# Reading a nanobody's predicted fit to the flagellar protein FliJ

Target, the flagellar FliJ protein from Nitrosomonadaceae (possibly one domain of it): MNPTVQSPKTIADHEALARRYENEAKIMLAKIQEQKILLEKYDEESNRYGQEAEKGIFNTHRLRGDDENYFFAKRAKDNKLKSQALIRSYEKLAEEIMSRAALHWKVVTESK

Binder, a nanobody, as the starting design: QVQLVESGGGLVRPGGSLRLSCAASGSISSINAMGWYRQAPGKQRELVARILSGGLTYYADSVKGRFTISRDNAKNAVYLQMNSLKPEDTAVYYCNADDENDPLVEYWGQGTQVTVSS

Folding the sequences together gives this model.
Amino acid sequence: MNPTVQSPKTIADHEALARRYENEAKIMLAKIQEQKILLEKYDEESNRYGQEAEKGIFNTHRLRGDDENYFFAKRAKDNKLKSQALIRSYEKLAEEIMSRAALHWKVVTESK
Amino acid sequence: QVQLVESGGGLVRPGGSLRLSCAASGSISSINAMGWYRQAPGKQRELVARILSGGLTYYADSVKGRFTISRDNAKNAVYLQMNSLKPEDTAVYYCNADDENDPLVEYWGQGTQVTVSS
């Protein structure tokens, strides 16, 4: 295959790149949705185990399960923070990718 | 075939707000992205904002932070909330949609006039 003298940026090339970047951004959106589902799970776990740990504290005897409920509530909270950080990272990457798509769309639009 | 109908244009003072609407009808299952373009007299048509079927958006630098594009999939409609309007935003605003399966197929509305003047 003989490479071109330069990397031509025809209108069709710019349109293809714009659409490719848009597809990459949609992949980031899917990753965000996966993390949002996990956040709901971690929120539910954090609340549930936290409530069970509080019930154990109100008893005159501390049951062994109270320490486990505190541990699980803490773990759910830590996992929630991790998922929130991932969402922010994917959102930033999606915005950067969409900005690249927009540059190519600008070229396509100006040729019309 | 998809048909796009814009509404919500008008005359507004600088600093004011308008909300443009665009309703799609026809064979709407094939729409990938929707967006807004504008054209002032004697100028080229320019992209204002674009929203993908998945909800991701991007904006022209000149409107970022002032305009917000949104999409109602149940109504097959796209909206442009325009805040802090400036005289340079005066233009005919066109709704645009493209086909998910054929990148050469685009649909255009007839346009709605937005005038920002004292």

What does the target offer? FliJ is a soluble part of the machinery that exports flagellar proteins. The site considered here is mostly helical. One stretch carries E15, R19, E22, A25, K26 and L29, a mix of charged and greasy side chains. Another carries M98, S99, A101, A102, W105, T109 and E110, and is more hydrophobic, with K112 in a loop close by.

What can be known about the fit? The effects described here, structures and rankings alike, are computed by a structure prediction model rather than measured, and real binding may differ. The model does not place the starting design on FliJ with confidence, so its contacts are unknown. Binder residues are numbered sequentially along the chain, not by an antibody scheme.

## Y58F/L104W

What if two binder positions become more purely aromatic or bulkier? Y58, in CDR2, loses its hydroxyl as phenylalanine, while L104, in CDR3, becomes the much larger tryptophan. What either old side chain touches is unresolved.

Result: The mutant ranks lower, and the working design stays as it was. The new pose is also uncertain, so no contact accounts for the drop, and the two substitutions can't be separated.

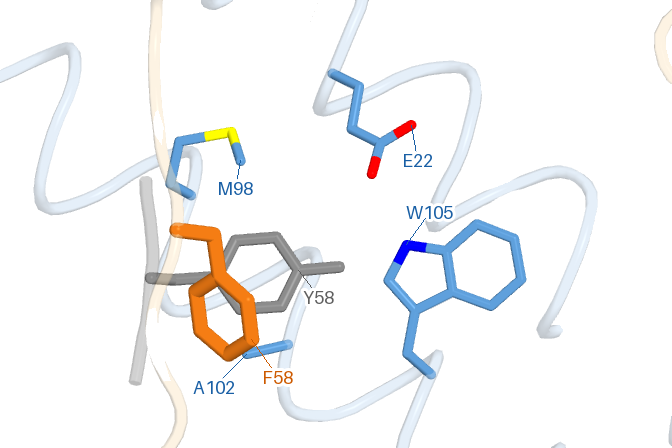
Close-up of Y58F, with the old side chain in gray, the new one in orange and target residues E22, M98, A102 and W105 in blue. These views use one predicted model apiece and draw its polar contacts as dashes; the discussion ignores those that don't recur across predictions.

## G54L/D98Y

Does more hydrophobic bulk suit the loops? G54, in CDR2, has no side chain and gains a leucine's. D98, in CDR3, swaps a negative charge for a large aromatic ring. Neither old residue has a reliable contact to compare.

Result: This pair is disfavored by the calculation and is not carried forward. One possible reason is the loss of negative charge at 98, but the leucine at 54 could equally be at fault.

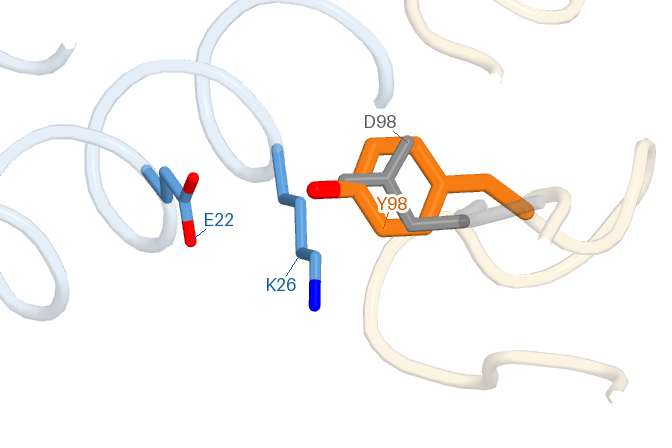
Close-up of D98Y, the old binder laid onto the new pose, with target residues E22 and K26.

## Y58R

How does a positive charge fare at position 58? This substitution stands alone, replacing the CDR2 tyrosine with a long, charged arginine. The tyrosine's own partners are still unclear.

Result: Predicted affinity decreases, and Y58 is kept. Arginine may be too polar for the hydrophobic part of the site, though without a dependable pose that is only an inference.

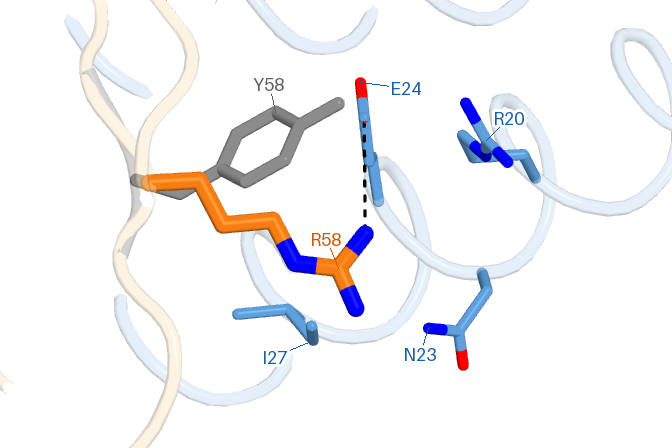
Close-up of Y58R, the old binder laid onto the new pose, with target residues R20, N23, E24 and I27.

## L52I

Does the exact shape of a greasy side chain matter at position 52? Leucine and isoleucine have the same size and differ only in branching. L52 is in CDR2, and its contacts are not yet established.

Result: The substitution is predicted to be harmless, ranking about level with the working design, which keeps L52. The likeliest reading is that the two side chains are close enough in size and character to stand in for each other.

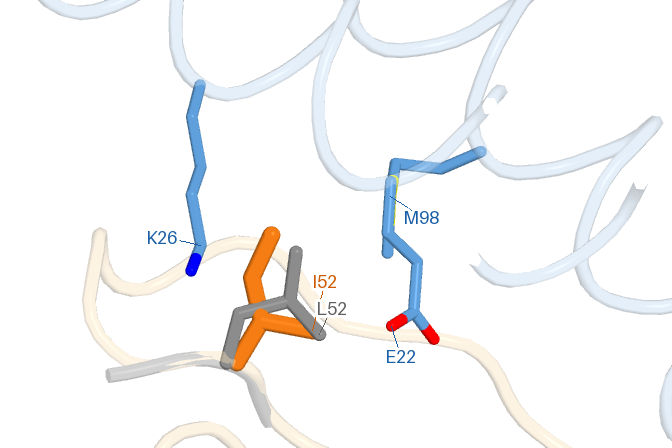
Close-up of L52I, with target residues E22, K26 and M98.

## T57V

Is the hydroxyl of T57 needed? Valine has nearly the same shape as threonine but can't form a side-chain hydrogen bond. The residue is in CDR2, with no confident partner on the target.

Result: Almost nothing changes in the ranking, and T57 stays. This suggests that the hydroxyl contributes little, although the uncertain pose can't confirm it.

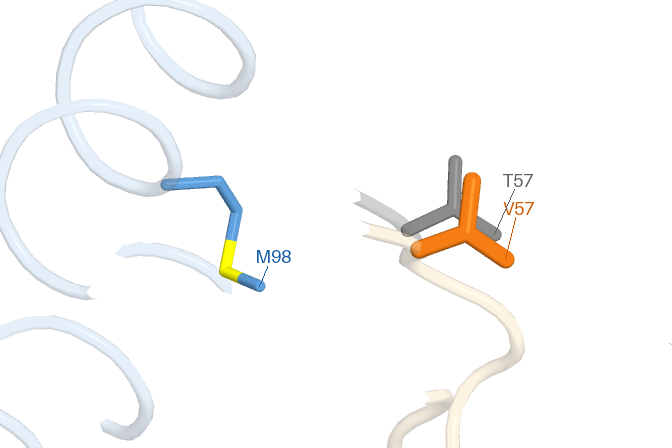
Close-up of T57V, with target residue M98.

## R50V/P103L

What happens when a charge is removed from CDR2 and a proline from CDR3? R50 becomes the uncharged, shorter valine, and P103 becomes leucine, which is greasy but more flexible. The old contacts of both are unresolved.

Result: The mutant is predicted to be harmful and is set aside. Losing the arginine's positive charge could matter on a target with several acidic residues, but the change at 103 came with it and may share the blame.

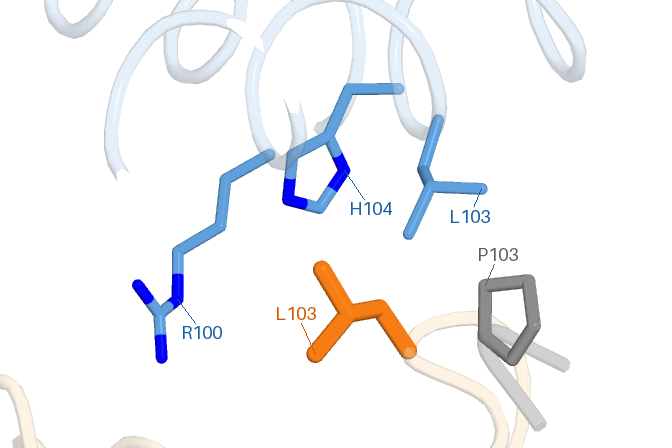
Close-up of P103L, the old binder laid onto the new pose, with target residues R100, L103 and H104.

## L56A/D98G

Can two side chains be trimmed away? L56, in CDR2, shrinks to alanine, and D98, in CDR3, loses its side chain and its charge. The model gives no trustworthy contacts for either beforehand.

Result: The calculation disfavors the pair, so L56 and D98 both remain. Less hydrophobic surface and less negative charge are both plausible causes, and this mutant cannot tell them apart.

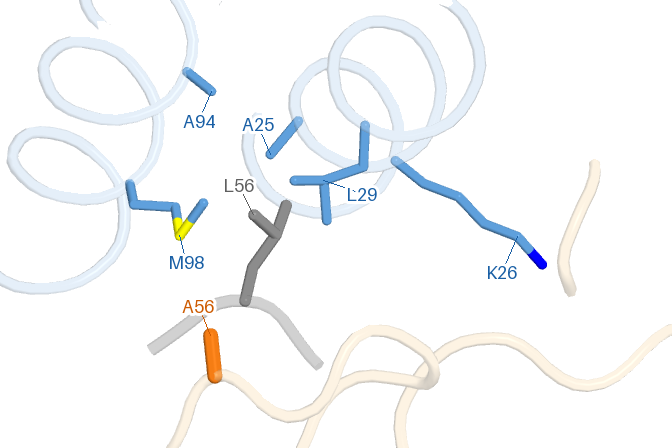
Close-up of L56A, with target residues A25, K26, L29, A94 and M98.

## E100R/L104D

How does CDR3 respond when its charges are rearranged? E100 turns from negative to positive, and L104 turns from greasy to negative. Where the two old residues sit against FliJ is uncertain.

Result: This mutant ranks lower and the working design is unchanged. No reliable contact explains it, and either substitution could be responsible.

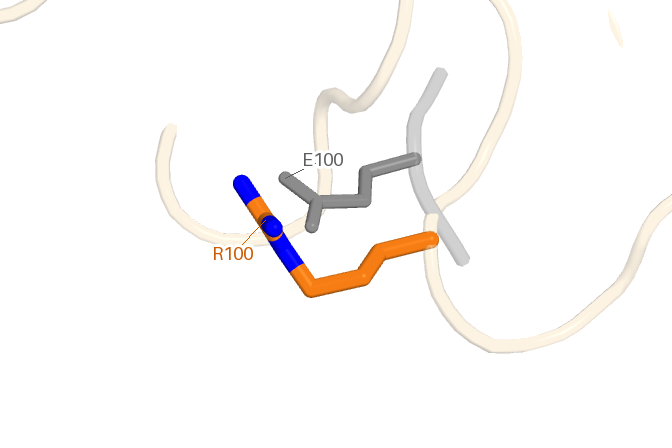
Close-up of E100R, with no target residue close enough to be drawn.

## P103A/E106D

Do two milder substitutions in CDR3 register? P103 becomes alanine, giving up the proline ring, and E106 becomes aspartate, which keeps the charge on a shorter side chain. Neither has a confident contact to lose.

Result: The ranking barely moves, and both original residues are retained. As a pair, these modest changes appear to be tolerated, with no contact evidence to say more.

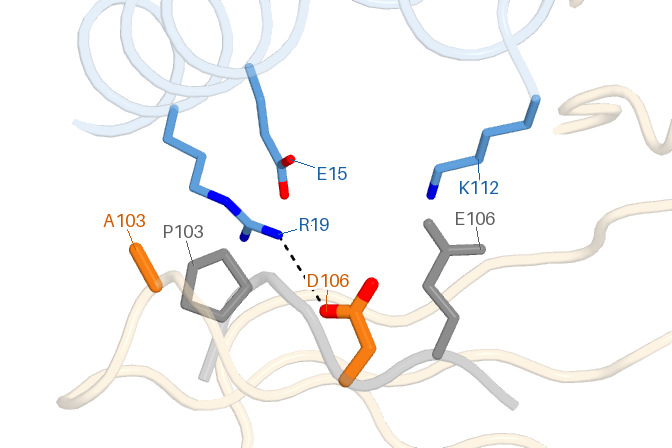
Close-up of P103A and E106D, with target residues E15, R19 and K112.

## S53A/E106G

Are a CDR2 hydroxyl and a CDR3 carboxylate needed? S53 becomes alanine, and E106 becomes glycine, which removes its side chain altogether. Their places at the interface are still not settled.

Result: Predicted affinity holds about steady, and neither substitution is adopted. The simplest inference is that neither side chain does much for binding, in keeping with the mild effect of shortening E106 before.

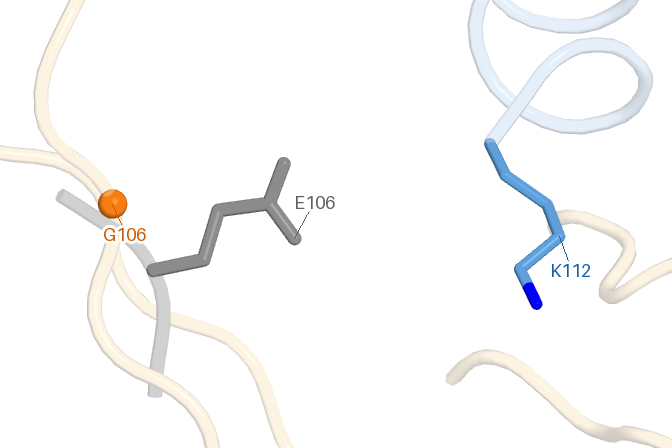
Close-up of E106G, with target residue K112.

## L56F/D98S

What if position 56 grows instead of shrinking? Phenylalanine is larger than leucine and aromatic. In the same mutant, D98 becomes serine, which is small, polar and uncharged. Earlier contacts remain unknown for both.

Result: The mutant ranks lower and is dropped. It again pairs a change at 56 with a lost charge at 98, so the cause stays open.

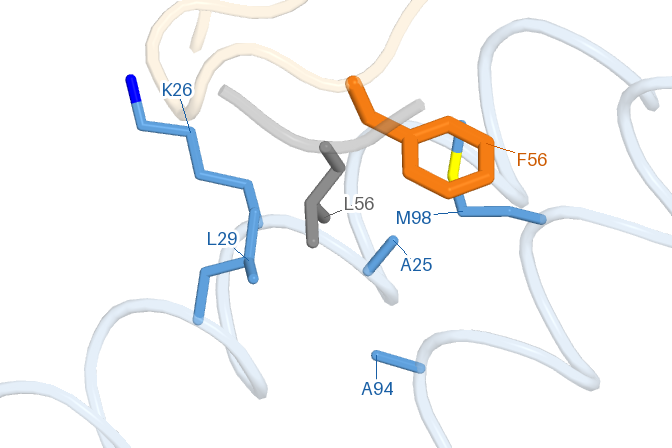
Close-up of L56F, with target residues A25, K26, L29, A94 and M98.

## N32G/D98E

What does a longer acid do at position 98? Glutamate keeps aspartate's negative charge and extends it by one carbon. Alongside it, N32, in CDR1, becomes glycine and loses its side chain. The old residues' contacts can't be read with confidence.

Result: Predicted affinity increases by a large margin, and both substitutions enter the working design. The model now settles on a more trustworthy pose, in which E98 forms a salt bridge with the target's R19 and G32 has no lasting contact. Opposite charges pairing up is a likely reason, though the share due to G32 is not isolated.

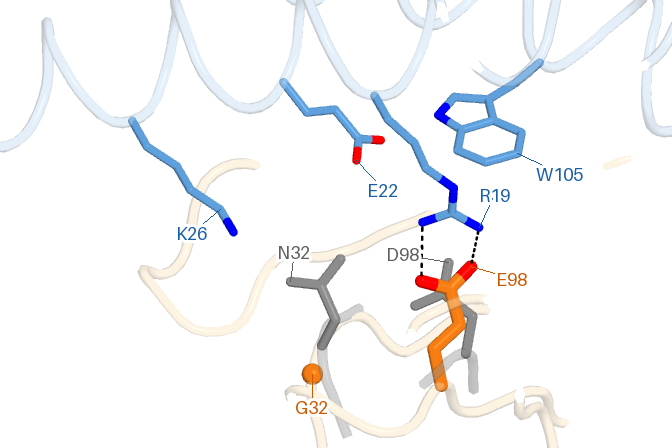
Close-up of D98E and N32G, with target residues R19, E22, K26 and W105.

## G32S/E98D

Does the working design depend on what it has just gained? Here E98, which pairs with the target's R19, goes back to the shorter aspartate, while G32, which has no steady contact, becomes serine rather than the original asparagine.

Result: This is predicted to be strongly harmful, so G32 and E98 stay. The confident pose disappears, and the salt bridge can no longer be relied on. Aspartate has the right charge but may not reach as well; the serine could also contribute.

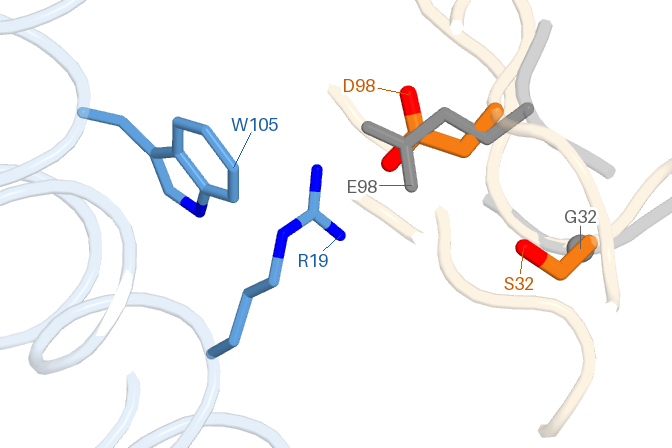
Close-up of E98D and G32S, the variant laid onto the earlier design's pose, with target residues R19 and W105.

## Y58I

Can position 58 do without its ring and hydroxyl? With a clearer pose, Y58 is seen to hydrogen-bond with the target's E22 and W105 and to rest against M98, A102 and W105. Isoleucine is smaller and purely hydrophobic, so it can't keep the hydrogen bonds.

Result: The substitution is favored by the calculation and joins the working design. I58 nestles against M98, A101 and A102, giving up E22 and W105. A compact greasy side chain probably suits this methionine and alanine surface well enough to outweigh the lost hydrogen bonds.

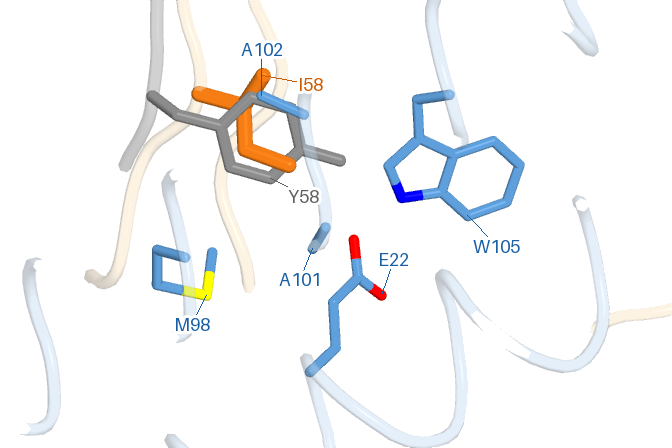
Close-up of Y58I, with target residues E22, M98, A101, A102 and W105.

## G54S/L104D

What do two more polar residues do at the edges of the contact? G54, in CDR2, makes only slight contact with the target's L29 and gains a small hydroxyl side chain. L104, in CDR3, only grazes E15 and becomes a negatively charged aspartate.

Result: The mutant ranks higher, and both substitutions are carried forward. The contacts do not readily explain why: S54 still only brushes L29, and D104 sits near E15, which has the same charge. Elsewhere, P103 now rests against R19, while L52 loses its contact with K26.

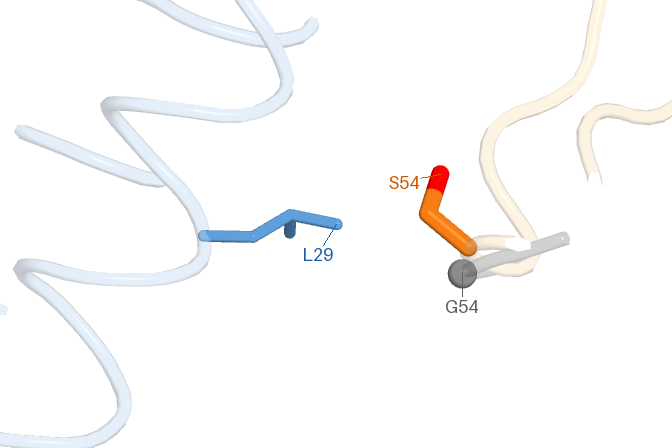
Close-up of G54S, with target residue L29.

## L52N

Does position 52 need to be greasy? In the working design, L52 lies against the target's E22 and M98. Asparagine is polar and a little smaller, and this time it is the only substitution.

Result: Predicted affinity decreases sharply, and L52 is kept. N52 has only a faint contact with E22 and none with M98. Losing hydrophobic contact with the methionine is the likely reason, which agrees with isoleucine being tolerated here earlier.

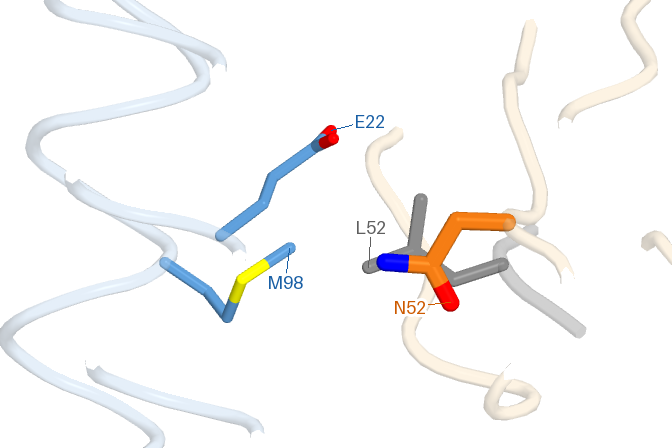
Close-up of L52N, with target residues E22 and M98.

## The design that ranks highest

Which design is left at the end? It is the starting nanobody with N32G, D98E, Y58I, G54S and L104D. It ranks far higher than the start, and its predicted interface is moderately confident.

Best design: QVQLVESGGGLVRPGGSLRLSCAASGSISSIGAMGWYRQAPGKQRELVARILSSGLTIYADSVKGRFTISRDNAKNAVYLQMNSLKPEDTAVYYCNAEDENDPDVEYWGQGTQVTVSS

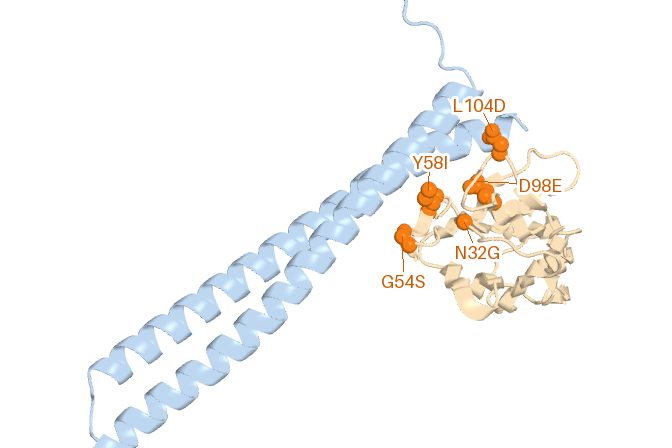
The whole complex, with the target in pale blue, the binder in pale orange and the side chains that differ from the start as orange spheres.

## What this target wants from a binder

Which positions carry the predicted interface? In CDR2, L52, L56 and I58 cover a greasy patch around the target's M98, with L56 also reaching A25, K26 and L29, and I58 reaching A101 and A102. The predictions favor a medium-sized hydrophobic side chain at 52, where isoleucine is tolerated and asparagine is not. At 58 they favor isoleucine over tyrosine and disfavor arginine. Leucine looks best at 56, but alanine and phenylalanine were tried only alongside changes at 98.

Where does charge help? Glutamate at 98 pairs with R19, and every other residue tried there ranks lower, though always with a second substitution. R50 pairs with E22 and touches W105, despite lying near R19; its replacement by valine ranks lower, but only together with P103L.

What supports the edges? The framework residues Y37, R45 and L47 rest against T109, L47 also meets W105, and Q44 hydrogen-bonds to the backbone of E110. None of these was varied, so their importance is inferred from contacts alone.

What should be avoided? The predictions speak most clearly against polar asparagine at 52 and charged arginine at 58. Aspartate at 104 deserves caution: it ranks lower beside E100R and higher beside G54S, and it sits near the like-charged E15.